# Variants of an antibody Fv against a Wallemia fascin domain-containing protein

The starting design is an antibody Fv modelled against strands, loops and a short helical stretch of a fascin domain-containing protein from Wallemia. All structures and binding outcomes here are computed, and none is measured.

Starting design: VH: QVQLVQSGAEVKKPGASVKVSCKASGYTFADYAINWVRQAPGQGLEWMGEIVSPDVPPYYDEKFQGRVTMTRDTSISTAYMELSRLRSDDTAVYYCARDNTPYGRSFAYWGQGTTVTVSS VL: DIQMTQSPSFLSASVGDRVTITCRASQSISKFLAWYQQKPEKAPKRLIYKASTLESGVPSRFSGSGSGTEFTLTISSLQPEDFATYYCQQYQDLPLTFGQGTKLEIK

Target, possibly one domain of the protein: MASAKIVLPNYHKLVLYTDEDKQITSEEGVLLPSSFGSYTTFEILNTHDGKFKLRTNELEAGYVSCNERGLYLGSSFVDADQFEVHLNTTNDTFTLLSTSRNVKSTGRPVYVSLNPPIKI

Predicted structure:
């Protein structure tokens, strides 16, 4: 089972999913699985070495971070977590991994859909 | 109190370059994007681009791609916009601006403006 | 790119009048719309963001409404200090774009 880190274009948009195929949305500054098919796009802000921070462009939006409870929104670019996207070449899925400050991701995979799609 | 203070007026010949500075105070500079907007005499507002951090490549409006460079120096809380290969229709007032939230893209705070005159 | 079209481009009204300025987006921008007032030789001043949220310190005679593609700025009782040019701006997506402006003159 092979996976590879993917470098994405700056400002490219992502749609994030839980392992239960629910889209992750931003509602009043809180990241939640969507119950109704609504979704938030997240913007890549590349930093270096294939790492990036994520910004939502929704009302009362913010920068995405990760803790032991999952993904959340904060207001500080400096304190926001850095992420990578990895391709699992066995099943052609993209997953989001937190790499900031040795903080582990939620322990559940977060899948990525590219918008627009790009060729790898 | 948030302030954006810009460098003084410039008179340039066609073909030259201009670099406008925007010194910020009263907030955590590193957490907020800086946007540049210009206004030709008697004309409307024209967005030029956004710079989020030194590590994130700026986003430029297509009209300025290849002629504009936006940078920022966190150590002195200053953003810069440089426009090269100036022509007479680059005569305008150039503003730096930011939102009241780190992730917003409307502009609560504006610099006083820098008049750039391009004439032969 | 999302184009923003304001109407009217020019408006003349009397003190005390109700004034409405319209802004139309070429595609949906949800509620990501701001309104600015600009007086001669000054930087723009944000009046409204999120389509309808009034900026702190802005008089309550200013209001905004709309979502999707059609938005309005209303001044309920025009005052002499409201002589200015008004701009809408979308911030749904990059590049950020402004309407062409509405110049408001007081009769």

Numbering is sequential along each chain. Binder residues carry VH or VL, and all others belong to the target.

In CDR-H2, VH Val52, Ser53 and Val56 gather around target Phe77, while VH Asp31 hydrogen-bonds to neighbouring Ser76. In CDR-H3, VH Tyr103 lies across Arg55, Ser75 and the stretch from Glu60 to Tyr63. VL Phe32 covers the loop from Asn57 to Leu59, and VH Tyr59 and VL Leu94 meet Tyr11. Salt bridges join VH Glu50 to Arg55, VH Arg105 to Glu43, and VL Asp93 to Lys13.

## Step 1: VH E50Y + VL L94E

The predicted effect of VH E50Y + VL L94E is negative. The pair removes the acid facing Arg55 and puts a charge where leucine meets Tyr11. Either could be costly, but the variant has no reliable pose to show which.

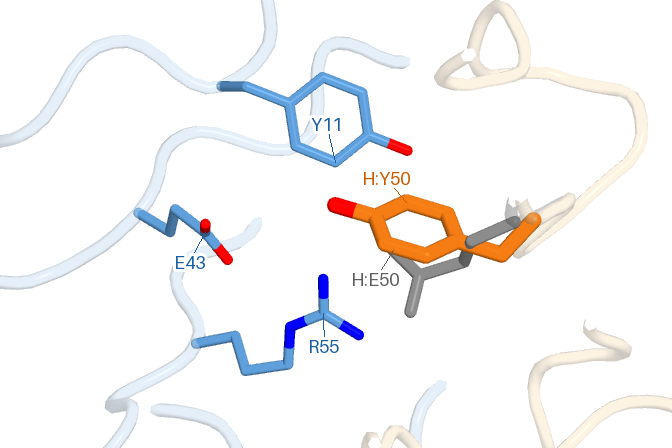
VH E50Y laid onto the earlier pose near Tyr11, Glu43 and Arg55, with the old side chain gray, the new one orange and target residues blue. Throughout, dashed lines are the polar contacts of just the one model drawn; the text goes by what most predictions agree on, which may be fewer bonds.

## Step 2: VH P58L

VH P58L is expected to hurt binding. This proline only grazes Tyr11, so its value may lie in shaping CDR-H2. The leucine variant cannot be placed with confidence.

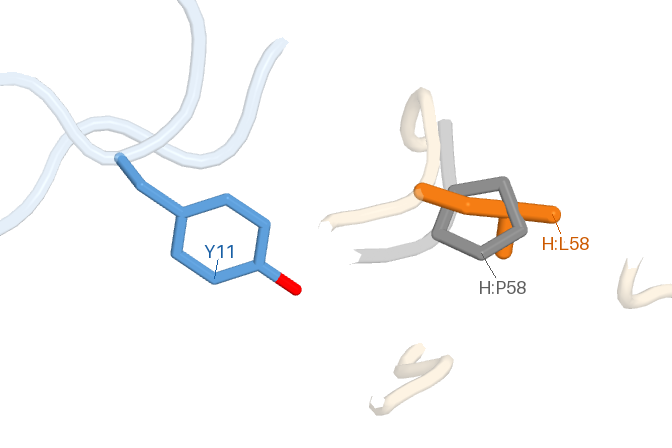
VH P58L beside target Tyr11.

## Step 3: VH E50T + VH R105G

With VH E50T + VH R105G, predicted binding is reduced. Neither replacement can keep the salt bridges to Arg55 and Glu43, and glycine may loosen CDR-H3. The pose is uncertain, and the two effects cannot be separated.

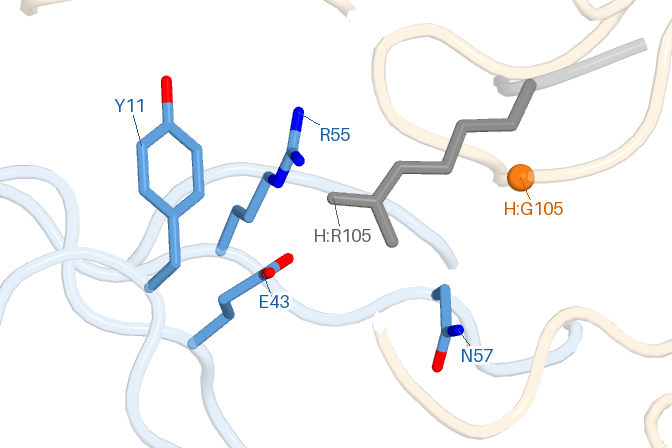
VH R105G near target Tyr11, Glu43, Arg55 and Asn57.

## Step 4: VH S53E

The modelled interaction gets weaker with VH S53E. The small serine rests against Phe77, where a longer, charged side chain plausibly fits poorly, though no dependable pose confirms this.

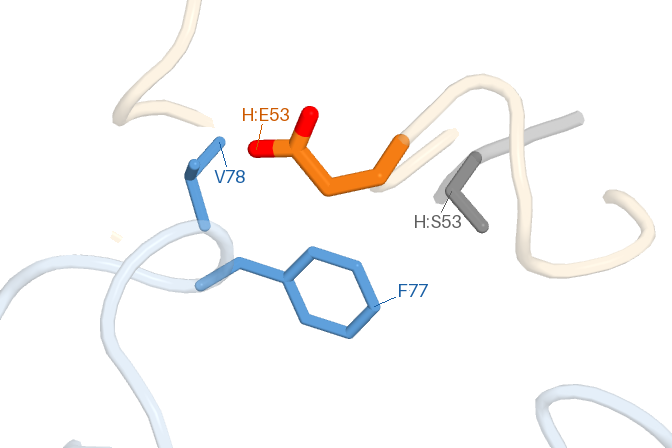
VH S53E beside target Phe77 and Val78.

## Step 5: VH D31F + VL L94K

VH D31F + VL L94K is predicted to diminish binding. Phenylalanine cannot supply the side-chain hydrogen bond to Ser76, and lysine brings charge to the nonpolar contact with Tyr11. With the placement unresolved, neither can be singled out.

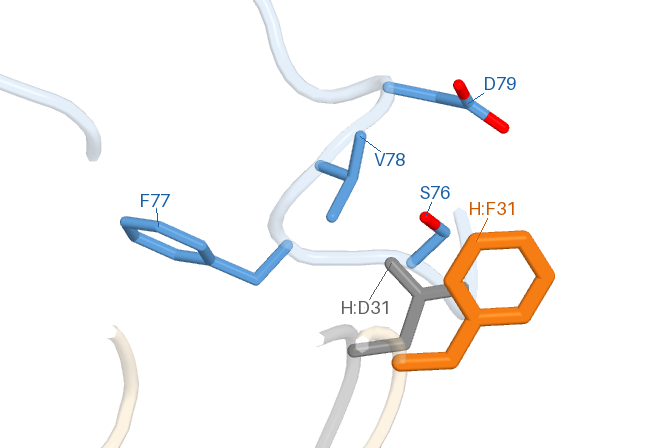
VH D31F along the target stretch from Ser76 to Asp79.

## Step 6: VH D31Y + VH V52Q

Predicted binding is essentially unchanged by VH D31Y + VH V52Q. The tyrosine trades Ser76 for packing against Val78, while the glutamine keeps Phe77 and hydrogen-bonds to Tyr63. Arg55 loses its salt bridge to VH Glu50 but gains contacts with CDR-H3. Gains and losses may cancel, and the starting design remains the current lead.

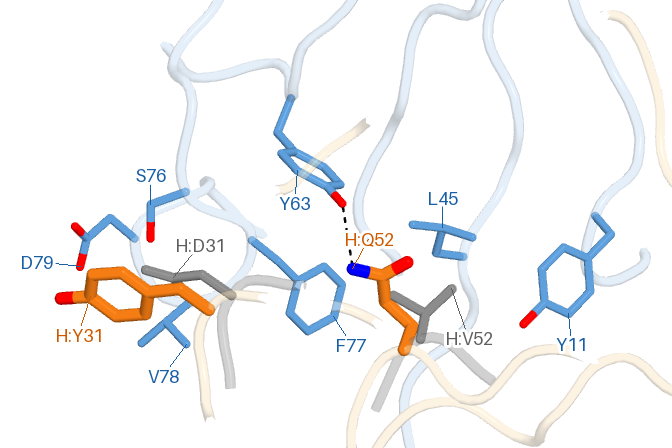
VH D31Y + VH V52Q among target residues including Tyr63, Ser76, Phe77 and Val78.

## Step 7: VH V56H

VH V56H has a strongly negative predicted effect. Valine sits against Leu45 and Phe77, a hydrophobic patch that probably suits it better than a larger, more polar ring. No trustworthy pose emerges for histidine.

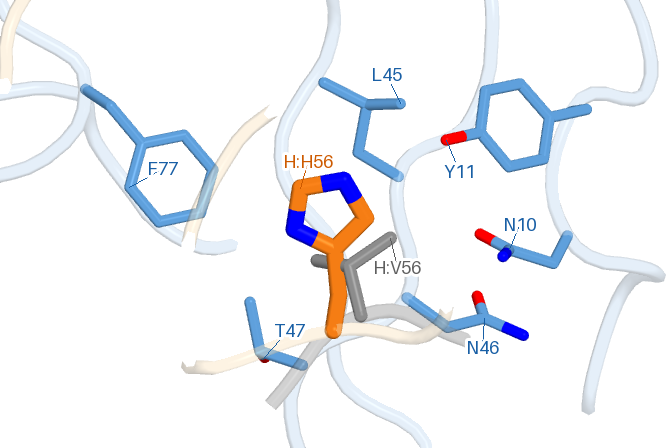
VH V56H with nearby target residues including Leu45 and Phe77.

## Step 8: VH Y103H + VL F32V

Predicted binding is improved by VH Y103H + VL F32V, and both mutations enter the current lead. Histidine keeps the hydrogen bond to the Ala61 backbone and the packing from Ala61 to Tyr63, but releases Arg55, Glu60 and Ser75. Valine only skims the loop that phenylalanine covers. Less contact does not readily explain the gain, and neither mutation can take the credit alone.

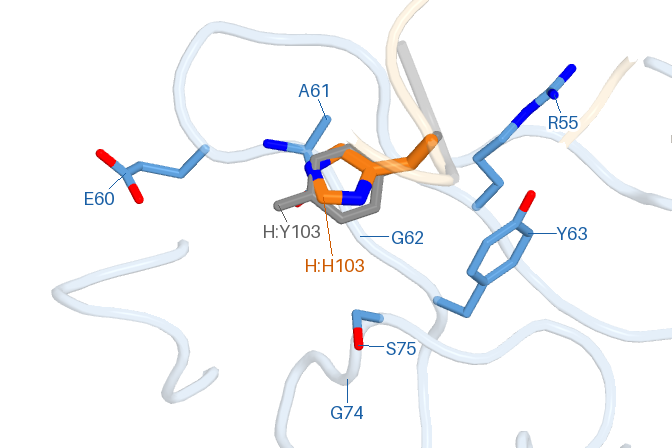
VH Y103H near target Arg55, Ala61, Gly62 and Tyr63.

## Step 9: VL D93S

VL D93S weakens the modelled interaction. This CDR-L3 aspartate lies against Lys13 and forms a salt bridge with it, whereas serine hardly reaches Lys13 or Asn57. The missing charge pair is the likely cost.

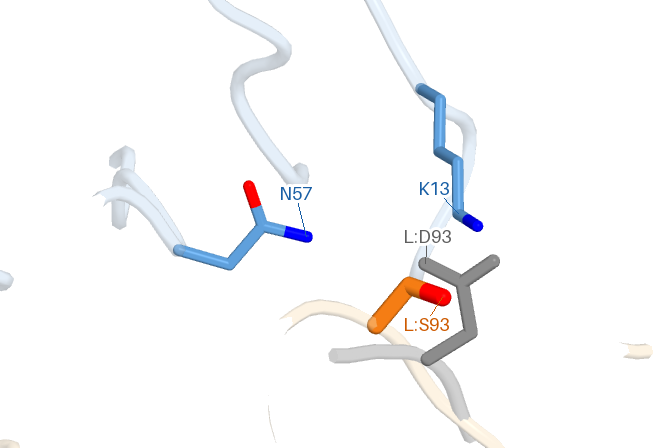
VL D93S beside target Lys13 and Asn57.

## Step 10: VH H103L

VH H103L is expected to hurt. Leucine contacts Arg55 and Tyr63, and its backbone hydrogen-bonds to Arg55, but the bond to Ala61 disappears, as does one from VL Gln92 to Asn57. In this setting, a ring able to hydrogen-bond seems preferable to an aliphatic side chain.

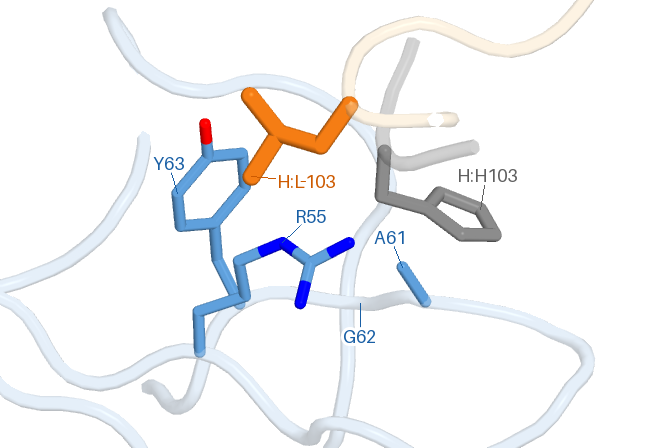
VH H103L against target Arg55, Ala61, Gly62 and Tyr63.

## Step 11: VH R105P

VH R105P is predicted to boost binding and joins the current lead. Arginine pairs with Glu43 but also sits near the like charge of Arg55. Proline gives up both and rests against Asn57.

Nearby contacts rearrange: the VH Pro102 backbone takes over the Ala61 hydrogen bond from VH His103, VH Thr101 replaces VH Pro102 against Ser75, and VH Asp31 gains a backbone bond to Phe77. Reduced repulsion and a stiffer CDR-H3 may together outweigh the lost salt bridge.

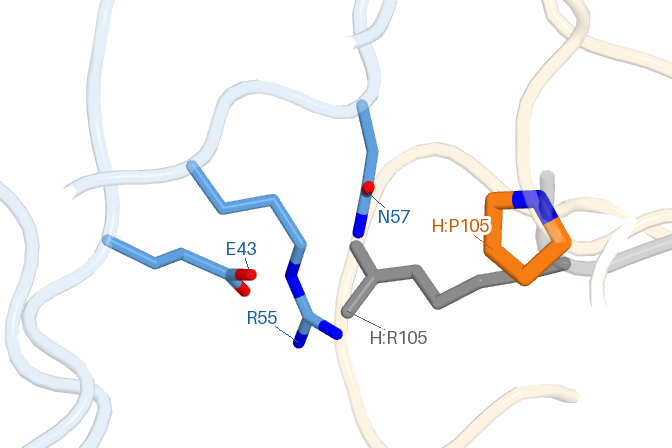
VH R105P near target Glu43, Arg55 and Asn57.

## Step 12: VH D31I

Predicted binding is reduced with VH D31I. Isoleucine still touches Ser76 but loses both the hydrogen bond to it and the backbone bond to Phe77. Packing on that serine alone appears to be a poor substitute.

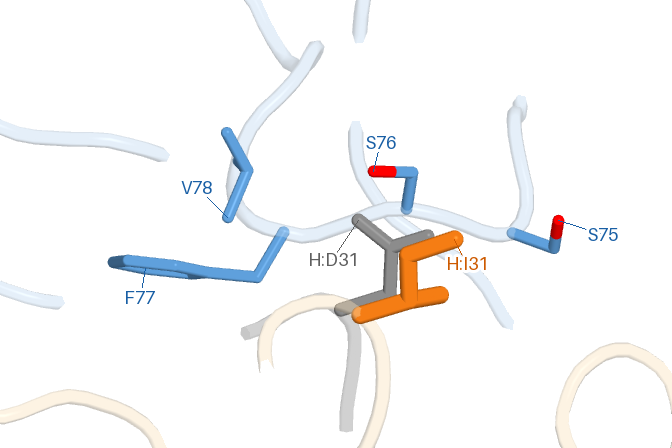
VH D31I beside target Ser75, Ser76, Phe77 and Val78.

## Step 13: VH V52S + VH P105L

The modelled interaction gets much weaker with VH V52S + VH P105L, and the pose shifts. Serine hydrogen-bonds to Asn10 in place of the valine contact with Phe77, and leucine meets Tyr11 instead of Asn57. VH Asp31 loses Ser76 and Phe77, while VL Asp93 approaches the like charge of Glu43. Lost hydrophobic packing, lost loop rigidity or both could drive the shift.

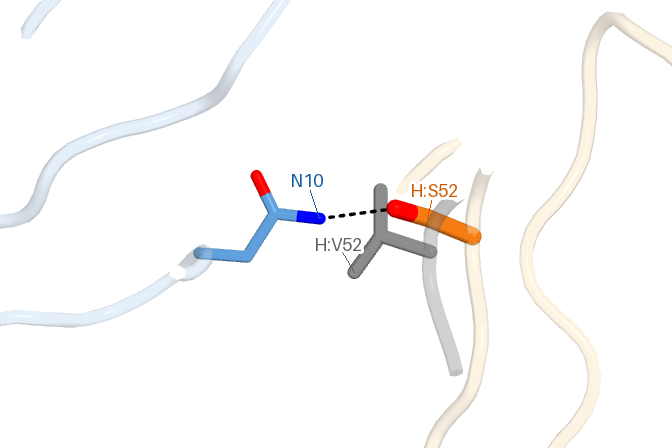
VH V52S near target Asn10, with the old binder laid onto the new pose.

## Step 14: VH P57D

The predicted effect of VH P57D is positive, and the mutation is carried forward. Proline bonds to Asn10 and Tyr11 through its backbone. Aspartate keeps the Tyr11 bond, drops Asn10 and adds a side-chain hydrogen bond to His48. The backbones of VH Asp55 and VL Gln92 also gain bonds, to His48 and Lys13 respectively. A new polar attachment at His48 plausibly accounts for the benefit.

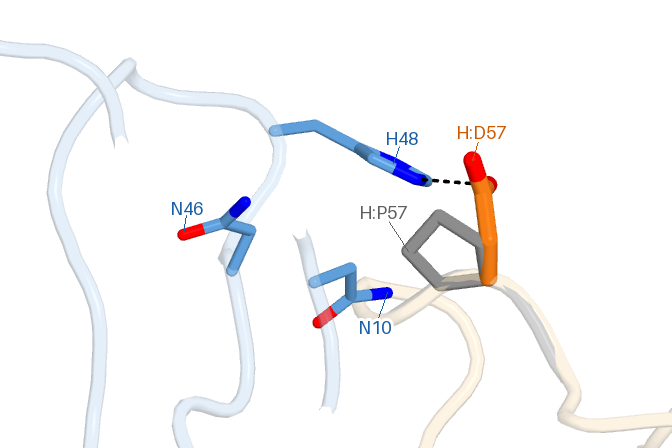
VH P57D near target Asn10, Asn46 and His48.

## Step 15: VL Y91H

VL Y91H leaves predicted binding about the same. Tyrosine only brushes Asn57, whereas histidine hydrogen-bonds to its backbone, and contacts appear elsewhere with Asn10, Glu58 and Leu59. The contacts do not explain the lack of gain. The current lead keeps tyrosine.

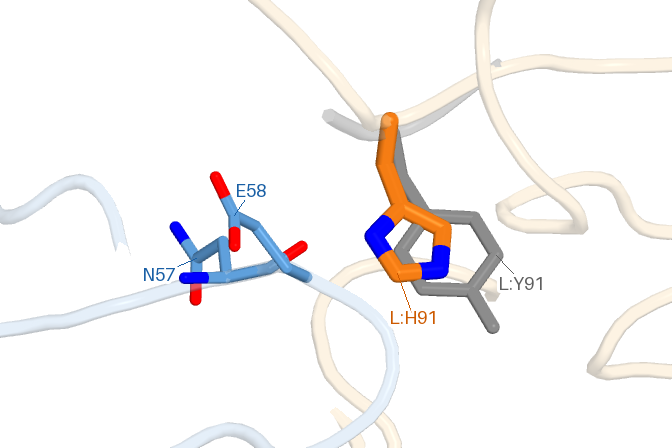
VL Y91H beside target Asn57 and Glu58.

## Step 16: VH D55T

VH D55T is predicted to diminish binding. The backbone hydrogen bonds to His48 give way to glancing contact, and new packing elsewhere against Thr47 and Tyr63 does not compensate. Aspartate may support a CDR-H2 turn that branched threonine adopts less easily.

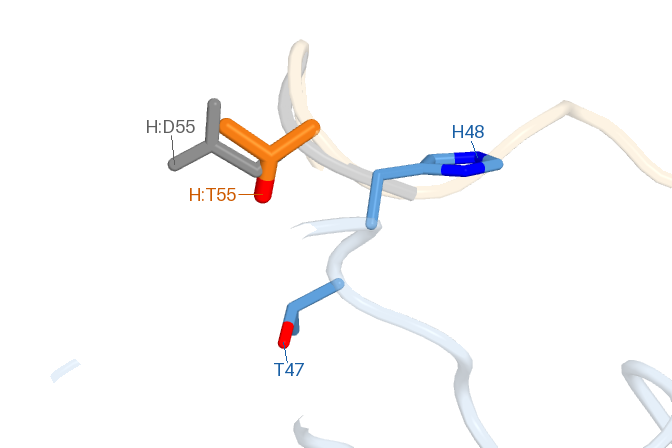
VH D55T beside target Thr47 and His48.

## Step 17: VH E50Y

On its own, VH E50Y is expected to hurt. Tyrosine leans against Tyr11 and gives up the salt bridge to Arg55. VH Asp99 pairs with that arginine instead, but apparently does not offset replacing the acid with a bulky ring.

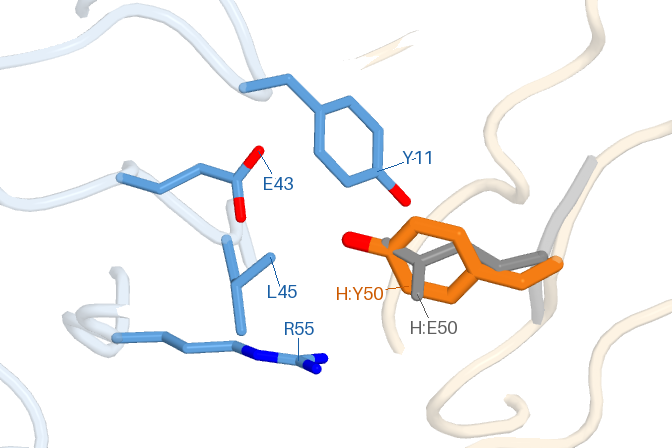
VH E50Y among target Tyr11, Glu43, Leu45 and Arg55.

## The best design and what the target wants

The best of the series is the lead from step 14, carrying VH P57D + VH Y103H + VH R105P + VL F32V. Its predicted binding is greatly improved over the start, and its interface is modelled with moderate confidence.

Final design: VH: QVQLVQSGAEVKKPGASVKVSCKASGYTFADYAINWVRQAPGQGLEWMGEIVSPDVDPYYDEKFQGRVTMTRDTSISTAYMELSRLRSDDTAVYYCARDNTPHGPSFAYWGQGTTVTVSS VL: DIQMTQSPSFLSASVGDRVTITCRASQSISKVLAWYQQKPEKAPKRLIYKASTLESGVPSRFSGSGSGTEFTLTISSLQPEDFATYYCQQYQDLPLTFGQGTKLEIK

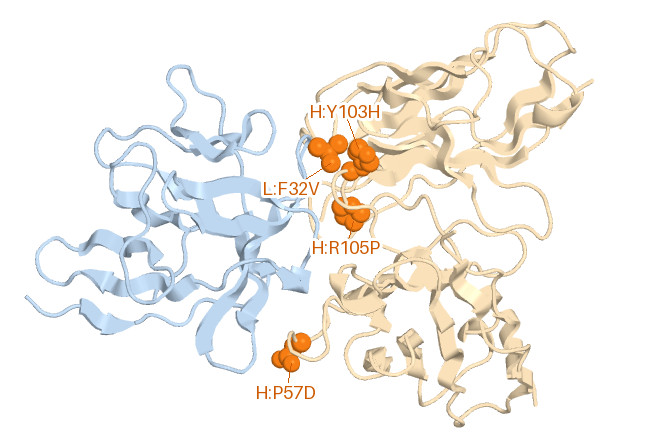
The final complex, with the target pale blue, the binder pale orange and side chains that differ from the start as orange spheres.

The predictions favor compact, uncharged side chains around target Phe77 and Leu45, especially VH Val56 and VH Ser53. VH position 52 also serves this patch, and glutamine keeps that contact in a tolerated pair. Target Tyr11 is met by VH Tyr59 and VL Leu94. Charged replacements for that leucine fare worse, though they are tested only in pairs.

For polar contacts, the predictions favor acids: VH Glu50 at Arg55, VL Asp93 at Lys13, VH Asp31 at Ser76, and VH Asp55 and Asp57 around His48. The Ser76 bond and the Arg55 bridge can be traded without net loss when other contacts replace them. In CDR-H3, VH Pro105 is preferred to arginine, and VH His103 to leucine. That histidine's advantage over tyrosine is seen only together with VL Val32.

The predictions argue against bulk or charge at VH positions 53 and 56, a positive charge beside target Arg55, removing the acid facing Lys13, and disturbing likely loop-shaping residues such as VH Pro58. Extra contacts alone do not ensure better predicted binding.